# A minibinder against a Dendrobium pectinesterase inhibitor domain

The binder covers a helical face of the pectinesterase inhibitor domain-containing protein from Dendrobium. This surface is rich in aspartate and glutamate, interspersed with small, aliphatic and aromatic side chains. The 68-residue minibinder meets it with its first and third helices.

Target sequence: MKISSLLFALLILLHQQLPTVNASVEKICKQVALEKGGDYDFCLKSLQRDPKSSTASTAGLALIATRRAKEDFRSALATVKKLLRGNITDNDKSSLAVCAEVYDDGVYILREAIGAIRSGTRDDAITYLSASLTDVSTCSDTFDEFAANKTMVAKVDADAAKISTLALEIATLM

Starting binder: EFKLTRSRLLKYFAARLPILDPTGDDEDKEEFERLFEEYADALENGDGDPLEVFIQFARDAREFRRRR

Backbone model:
Amino acid sequence: MKISSLLFALLILLHQQLPTVNASVEKICKQVALEKGGDYDFCLKSLQRDPKSSTASTAGLALIATRRAKEDFRSALATVKKLLRGNITDNDKSSLAVCAEVYDDGVYILREAIGAIRSGTRDDAITYLSASLTDVSTCSDTFDEFAANKTMVAKVDADAAKISTLALEIATLM
Amino acid sequence: EFKLTRSRLLKYFAARLPILDPTGDDEDKEEFERLFEEYADALENGDGDPLEVFIQFARDAREFRRRR
Repeated sequence: MKISSLLFALLILLHQQLPTVNASVEKICKQVALEKGGDYDFCLKSLQRDPKSSTASTAGLALIATRRAKEDFRSALATVKKLLRGNITDNDKSSLAVCAEVYDDGVYILREAIGAIRSGTRDDAITYLSASLTDVSTCSDTFDEFAANKTMVAKVDADAAKISTLALEIATLM
Repeated sequence: EFKLTRSRLLKYFAARLPILDPTGDDEDKEEFERLFEEYADALENGDGDPLEVFIQFARDAREFRRRR
């Protein structure tokens, strides 16, 4: 085999050795970034965590992101419940009580979003995902309303917001 | 006056209205709107703790959705 043919074959293999992202994940994350103003790197990182993403349709990728959002809402709820049992101010308690209610609602809403994606009812899925984003914004906004310490939930609320936004962006591409 | 809390209630309601009424103009939409107005009136009249009013509305909206 000539050296130029071996280098060409190696370059093709190196191109195909990109991190386990298949064409559909990279394509969807490019569309999210270009068409929805989304975060390309976060999209790749979030979807690549699920090995099923390599063979998923757009609806399958929306499902992966929505299930991840549900897990993040469940984790956020657990964090808030733990904080409510601690030694906190009355203002923190008021804000955390709102957060607990909206994260619990968000777990339910995202379960419905999963069902809508699986049944092919795109507009319902978008509606449920949009509602889950109002849960996140309601939690963060209540800390401002009660002049409470927002740092207690900053990470879990931001994580829930980012993944729910991604799930919605992918769902709009279905 | 609890304008900030009322604004959150309106935001919460608006996001849920399309979920309840995929076919439009049915009794469920009117009943849900009536539910919102009851809680909004409670906030305006100072009936109870505004935090508890919001939390109870969120729970009733969730339960209303489950029955549909």

All structures and outcomes here come from computation, with no experimental measurement. Each candidate is built on and compared with the working design, the best so far, and its changes are kept only if it does better. Below, residues numbered up to 68 are the binder's, and those from 91 upward are the target's.

## The acidic stretch and Tyr108

The first candidate combines K11E in helix 1 with R62Y in helix 3 and gives a predicted loss. Lys11 had a salt bridge to Asp141 and a hydrogen bond to Ser137, while Arg62 paired with Asp104. The candidate cannot be placed reliably on the target. Giving up two positive charges and adding a negative one probably suits this acidic face poorly, though neither change is isolated.

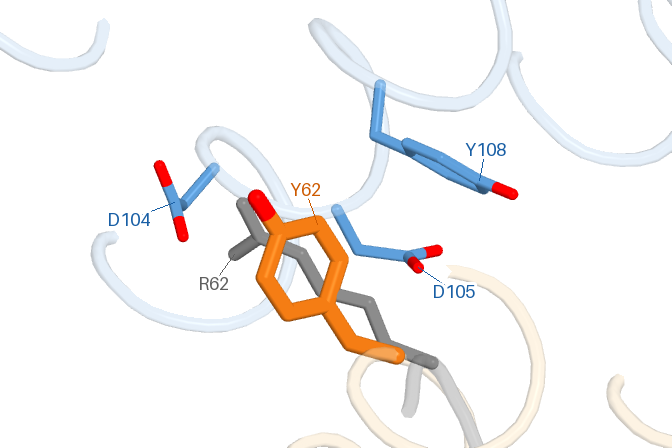
R62Y near Asp104, Asp105 and Tyr108, with the old side chain gray, the new one orange and the target's residues blue. Dashes in these pictures mark polar contacts in a single prediction; the text goes by what most predictions agree on, which may be fewer bonds.

With R65V in helix 3, predicted binding is much stronger. Arg65 formed a salt bridge with Asp105 and lay against Ile109, whereas valine just grazes Tyr108. Elsewhere, Arg62 gains contact with Asp105 and a hydrogen bond to the Asp104 backbone, and Tyr12 bonds to Asp135. Asp105 already has partners in Tyr12 and Arg16, so removing a long side chain may let its neighbors settle. Val65 joins the working design.

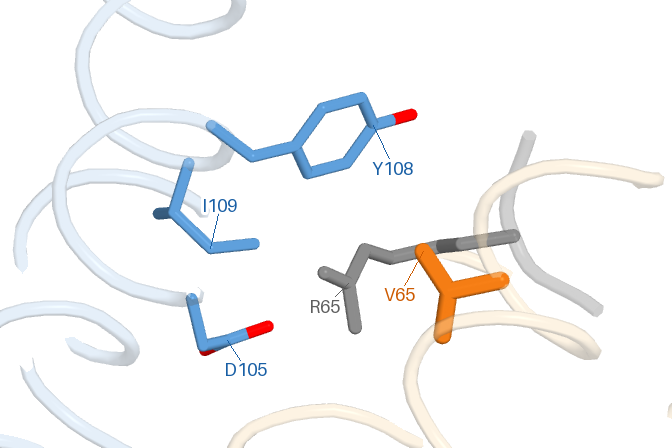
R65V with the target's Asp105, Tyr108 and Ile109.

## The two ends of the interface

I19W at the end of helix 1, together with P22H in the following loop, is predicted to bind far worse. Ile19 rested on Thr127 and Tyr128, and Pro22 had no consistent partner. No dependable model of the complex emerges. Tryptophan may be too bulky, or losing proline may disturb the loop.

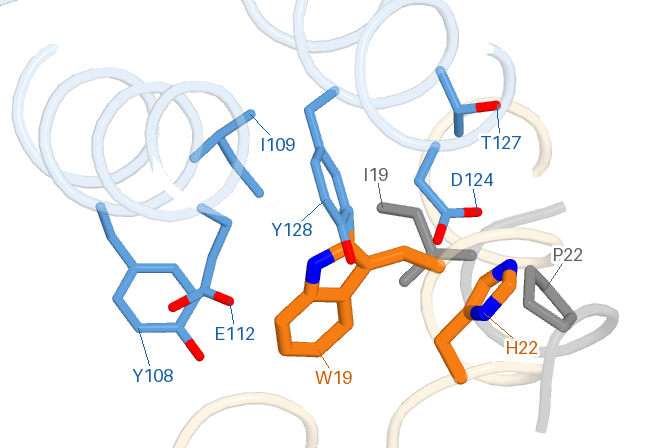
I19W and P22H, with target residues including Asp124, Thr127 and Tyr128.

Pairing R8I in helix 1 with L51K in helix 3 outperforms the working design in silico. Ile8 gives up the arginine's salt bridge to Glu145, keeps its packing on Thr138 and Asp141, and adds Thr142. Lys51 retains the leucine's contacts with Ser94 and Phe146 but not Val98 or Thr142. Nearby, Thr5 gains hydrogen bonds to Glu145 and Pro50 meets Phe146. This end may fit more snugly, but the credit cannot be divided. Both changes carry forward.

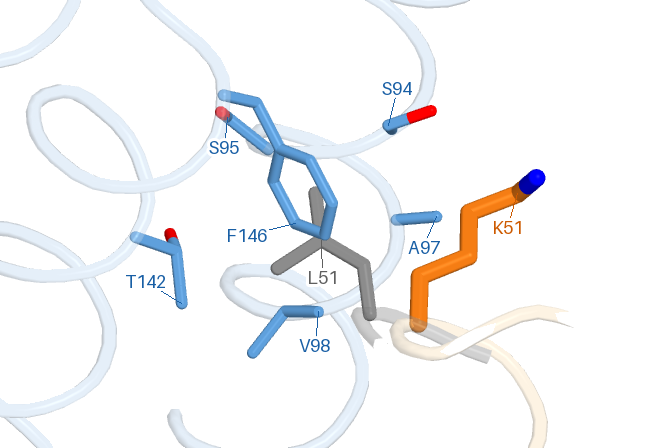
L51K with target residues including Ser94, Val98, Thr142 and Phe146.

E1S, at the binder's N-terminus, leaves predicted binding essentially level. Glu1 only brushed Glu145 and serine has no lasting contact, so this side chain seems to matter little. The working design keeps Glu1.

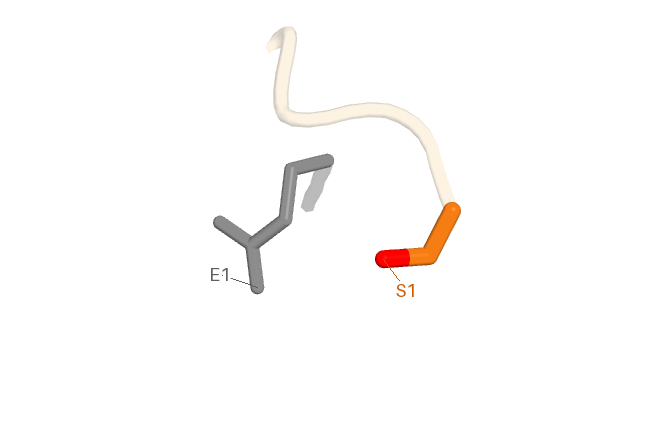
E1S, with the old binder laid onto the new pose and no target residue close enough to draw.

## The central floor and its borders

A large predicted loss follows P22A in the loop plus F54L in helix 3. Ala22 makes only a glancing contact with Asp124. Phe54 spanned Val98, Val102 and Thr138, while leucine packs against Phe146 instead. Tyr12 picks up Val102 and Thr138, but Ile19 loses Thr127 and Ile55 loses Glu101. Leucine may underfill the largely nonpolar floor, although the loop change could also be responsible.

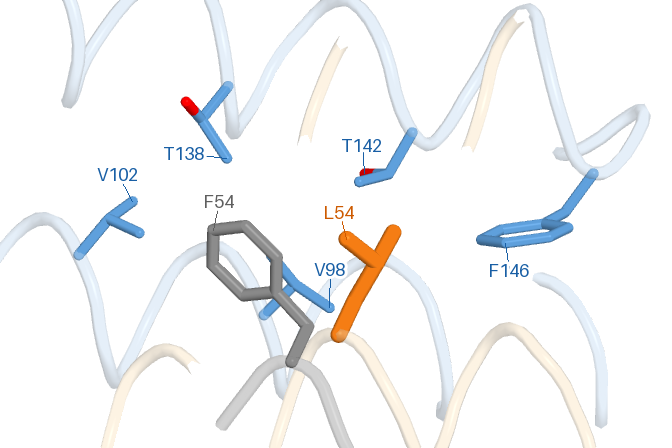
F54L with the target's Val98, Val102, Thr138, Thr142 and Phe146.

The candidate carrying L4G and Y12Q, both in helix 1, is far inferior by the score. Gly4 keeps little of the leucine's packing on Glu145, and glycine tends to destabilize helices. Gln12 trades the tyrosine's hydrogen bond to Asp105 for bonds to Asp135 and Thr138. Lys11 also loses Ser137, and Arg16 loses its bond to the Ala131 backbone. Either change could contribute.

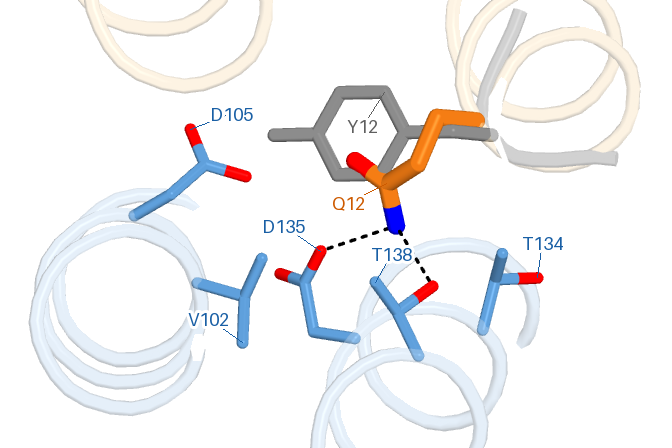
Y12Q with the target's Val102, Asp105, Thr134, Asp135 and Thr138.

A58V in helix 3 underperforms in silico. Alanine scarcely reached Glu101, and valine packs against it. The added contact does not explain the result, though a branched, nonpolar side chain may crowd the carboxylate, and valine is a poorer helix former.

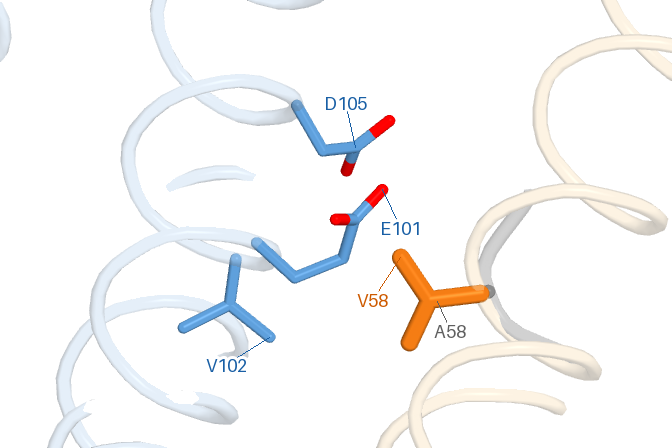
A58V beside the target's Glu101, Val102 and Asp105.

Predicted binding is much weaker with T5V in helix 1 and P22A in the loop. Thr5 hydrogen-bonded to Glu145 through both side chain and backbone. Valine, lacking the hydroxyl, lies on Phe146 instead, and Pro50 loses that ring. Ala22 again grazes Asp124, and Arg68 gains a salt bridge to Glu112. The lost hydrogen bonds are a plausible cause, but P22A has now appeared in two large predicted losses and remains suspect.

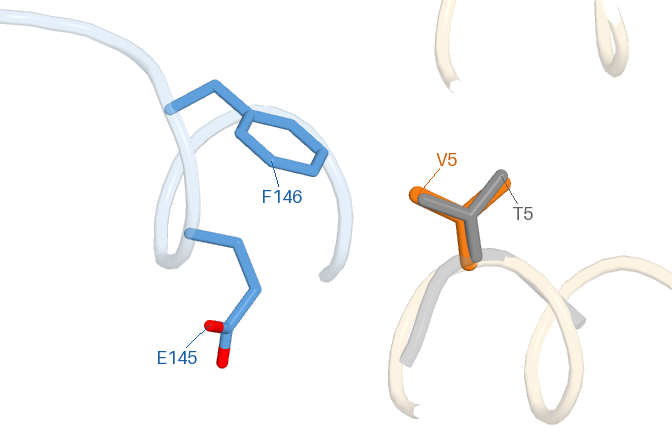
T5V beside the target's Glu145 and Phe146.

## Along the carboxylates

R62K in helix 3 brings a predicted loss. Arg62 formed salt bridges with Glu101, Asp104 and Asp105 and lay against Tyr108. Lysine keeps the bridges to Glu101 and Asp104 but only packs on Asp105 and misses the ring. With the charge unchanged, arginine's broad, flat guanidinium group is the likely advantage.

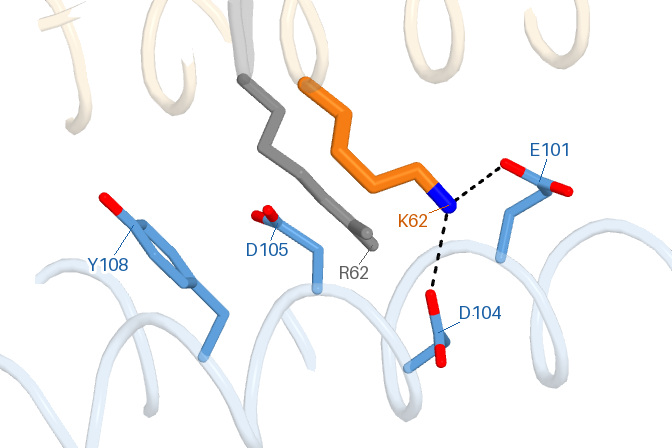
R62K with the target's Glu101, Asp104, Asp105 and Tyr108.

Combining K11D in helix 1 with A58V is predicted to bind worse. Asp11 loses the lysine's links to Ser137 and Asp141 and only skims Thr134, while Val58 again presses on Glu101. An acid near Asp141 should be unfavorable, but A58V alone already gave a predicted loss, so the cost of K11D is uncertain.

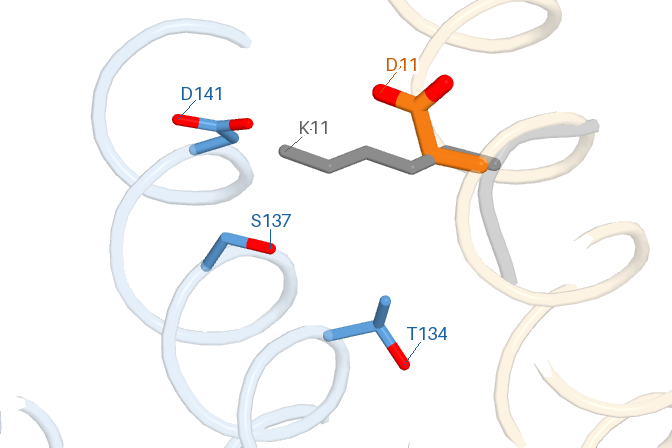
K11D near the target's Thr134, Ser137 and Asp141.

Y12Q on its own produces a large predicted loss. Glutamine again bonds to Asp135 and Thr138 in place of Asp105, and Arg16 again loses the Ala131 backbone. This change suffices without L4G. The new hydrogen bonds apparently cannot replace the tyrosine's reach and bulk.

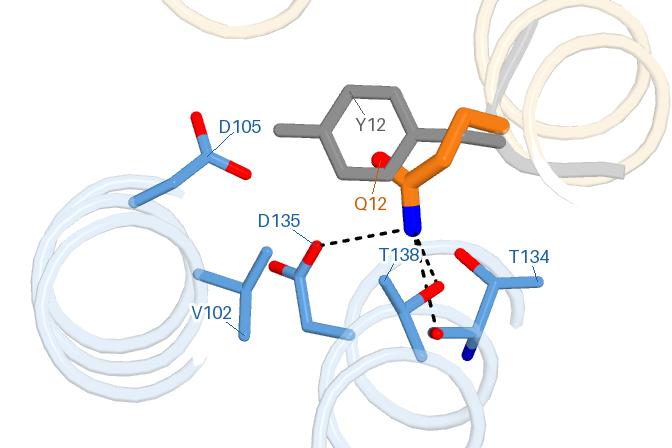
Y12Q among the target's Val102, Asp105, Thr134, Asp135 and Thr138.

## The rims at Glu145, Tyr128 and Tyr108

L4R in helix 1 with R66T in helix 3 is superior by the score. Arg4 keeps the leucine's packing on Glu145 and adds a salt bridge. Thr66 sits against Tyr108, which arginine hardly reached. Thr5 exchanges its Glu145 hydrogen bonds for contact with Phe146, and Tyr12 gains packing on Val102 and Thr134, while Lys11 loses Ser137. Both rims may contribute, and the pair enters the working design.

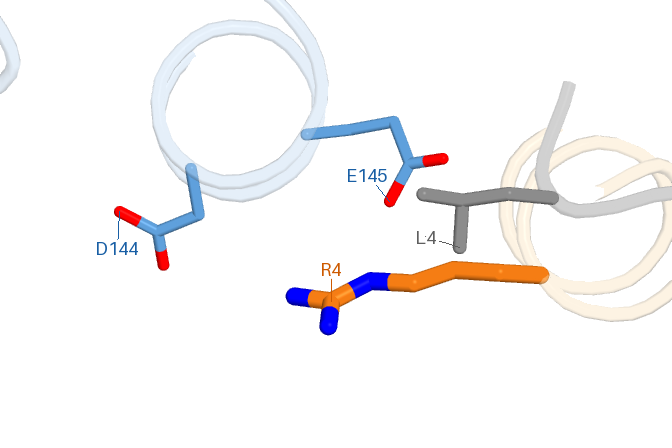
L4R beside the target's Asp144 and Glu145.

Shortening the side chain at the end of helix 1 with I19V makes predicted binding far weaker. Ile19 leaned on Tyr128, and with valine the binder finds no reliable placement. Along with the earlier tryptophan candidate, this suggests that the site needs a hydrophobic side chain of about isoleucine's size.

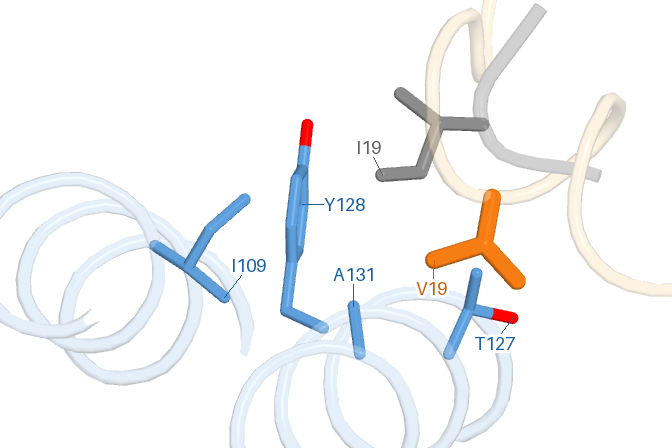
I19V laid onto the earlier design's pose, with the target's Ile109, Thr127, Tyr128 and Ala131.

T66R restores the starting residue and is predicted to bind much worse. Both side chains contact Tyr108, so the local contacts say little about why. Farther away, Thr5 loses Phe146, Ile8 loses Thr138 and Tyr12 loses Thr134, hinting at a shift of the whole binder despite new contacts for Phe54 and Arg62. Threonine therefore matters in this background, while a separate benefit from Arg4 is unproven.

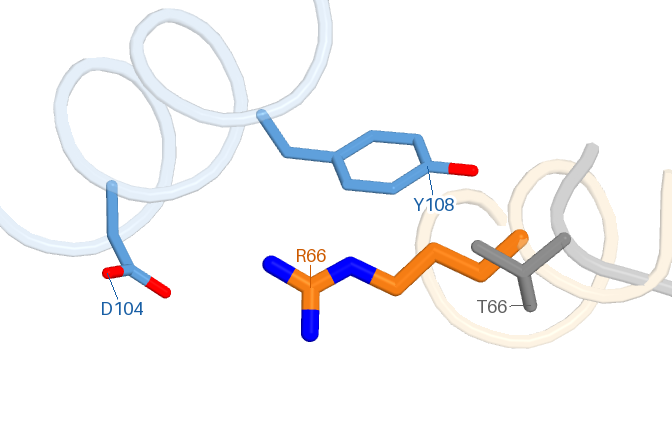
T66R near the target's Asp104 and Tyr108.

## Around Asp104, Asp105 and Asp135

On this working design, R62K heavily underperforms in silico. Lysine holds the salt bridge to Asp104 but loses the arginine's packing on Asp105 and Tyr108. Across the interface, Arg4 loses its bridge to Glu145, although Thr5 and Lys11 regain hydrogen bonds. As before, shape seems to count along with charge.

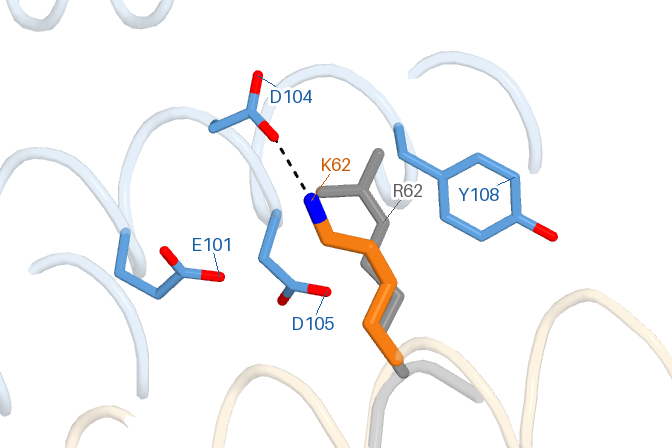
R62K facing the target's Glu101, Asp104, Asp105 and Tyr108.

Y12Q in the same background is far inferior by the score. Here Tyr12 packs on Val102, Thr134 and Asp135 and hydrogen-bonds to both Asp105 and Asp135. The glutamine candidate yields no trustworthy complex, consistent with the ring and hydroxyl together anchoring the center.

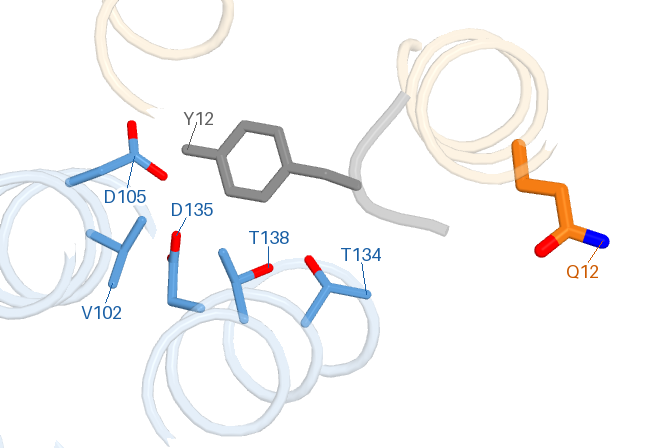
Y12Q laid onto the earlier design's pose, with the target's Val102, Asp105, Thr134, Asp135 and Thr138.

R16K in helix 1 results in a large predicted loss. Lysine preserves both salt bridges, to Asp105 and Asp135, but loses the packing on Ala131 and the hydrogen bonds to its backbone and to Thr134. Contacts of Arg4, Thr5 and Ile8 also drop away. Arginine's several hydrogen-bond donors probably fix the helix in a way that one amino group cannot.

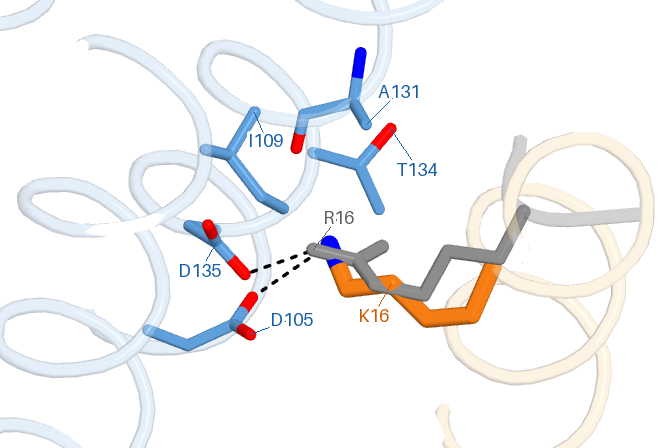
R16K with the target's Asp105, Ile109, Ala131, Thr134 and Asp135.

## The whole interface

The best design overall carries L4R, R8I, L51K, R65V and R66T. It is predicted to bind far better than the start, and its interface is modelled with confidence.

Final binder: EFKRTRSILLKYFAARLPILDPTGDDEDKEEFERLFEEYADALENGDGDPKEVFIQFARDAREFVTRR

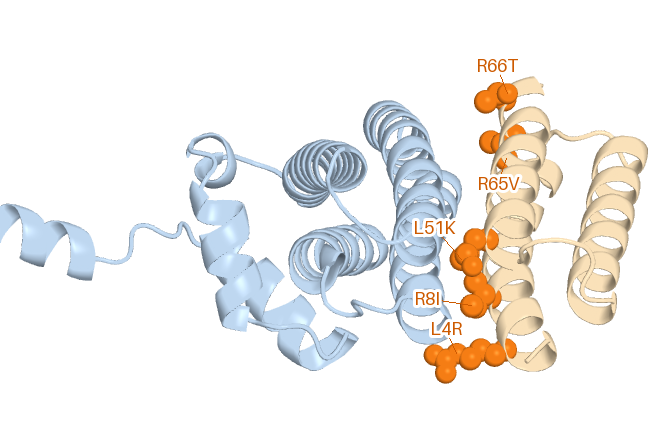
The final complex, with the target pale blue, the binder pale orange and side chains that differ from the start as orange spheres.

The predictions favor a core of Tyr12 and Arg16, both linking the target's Asp105 and Asp135, with Arg62 over Asp104, Asp105 and Tyr108. Lysine is a poor substitute for either arginine. They also favor isoleucine at 19 against Tyr128, alanine at 58 beside Glu101, and compact Val65 and Thr66 against Tyr108.

Support is less direct for Arg4 at Glu145, Ile8 on Thr138 and Asp141, and Lys51 near Ser94 and Phe146, since each arrived in a pair. The same caution applies to keeping Thr5, Lys11, Pro22 and Phe54.

The predictions argue against glutamine at 12, valine at 19 or 58, arginine at 65 or 66 and, more tentatively, acids at 11. Although this face is acidic, the favored designs use positive charge selectively and rely on close-fitting side chains elsewhere.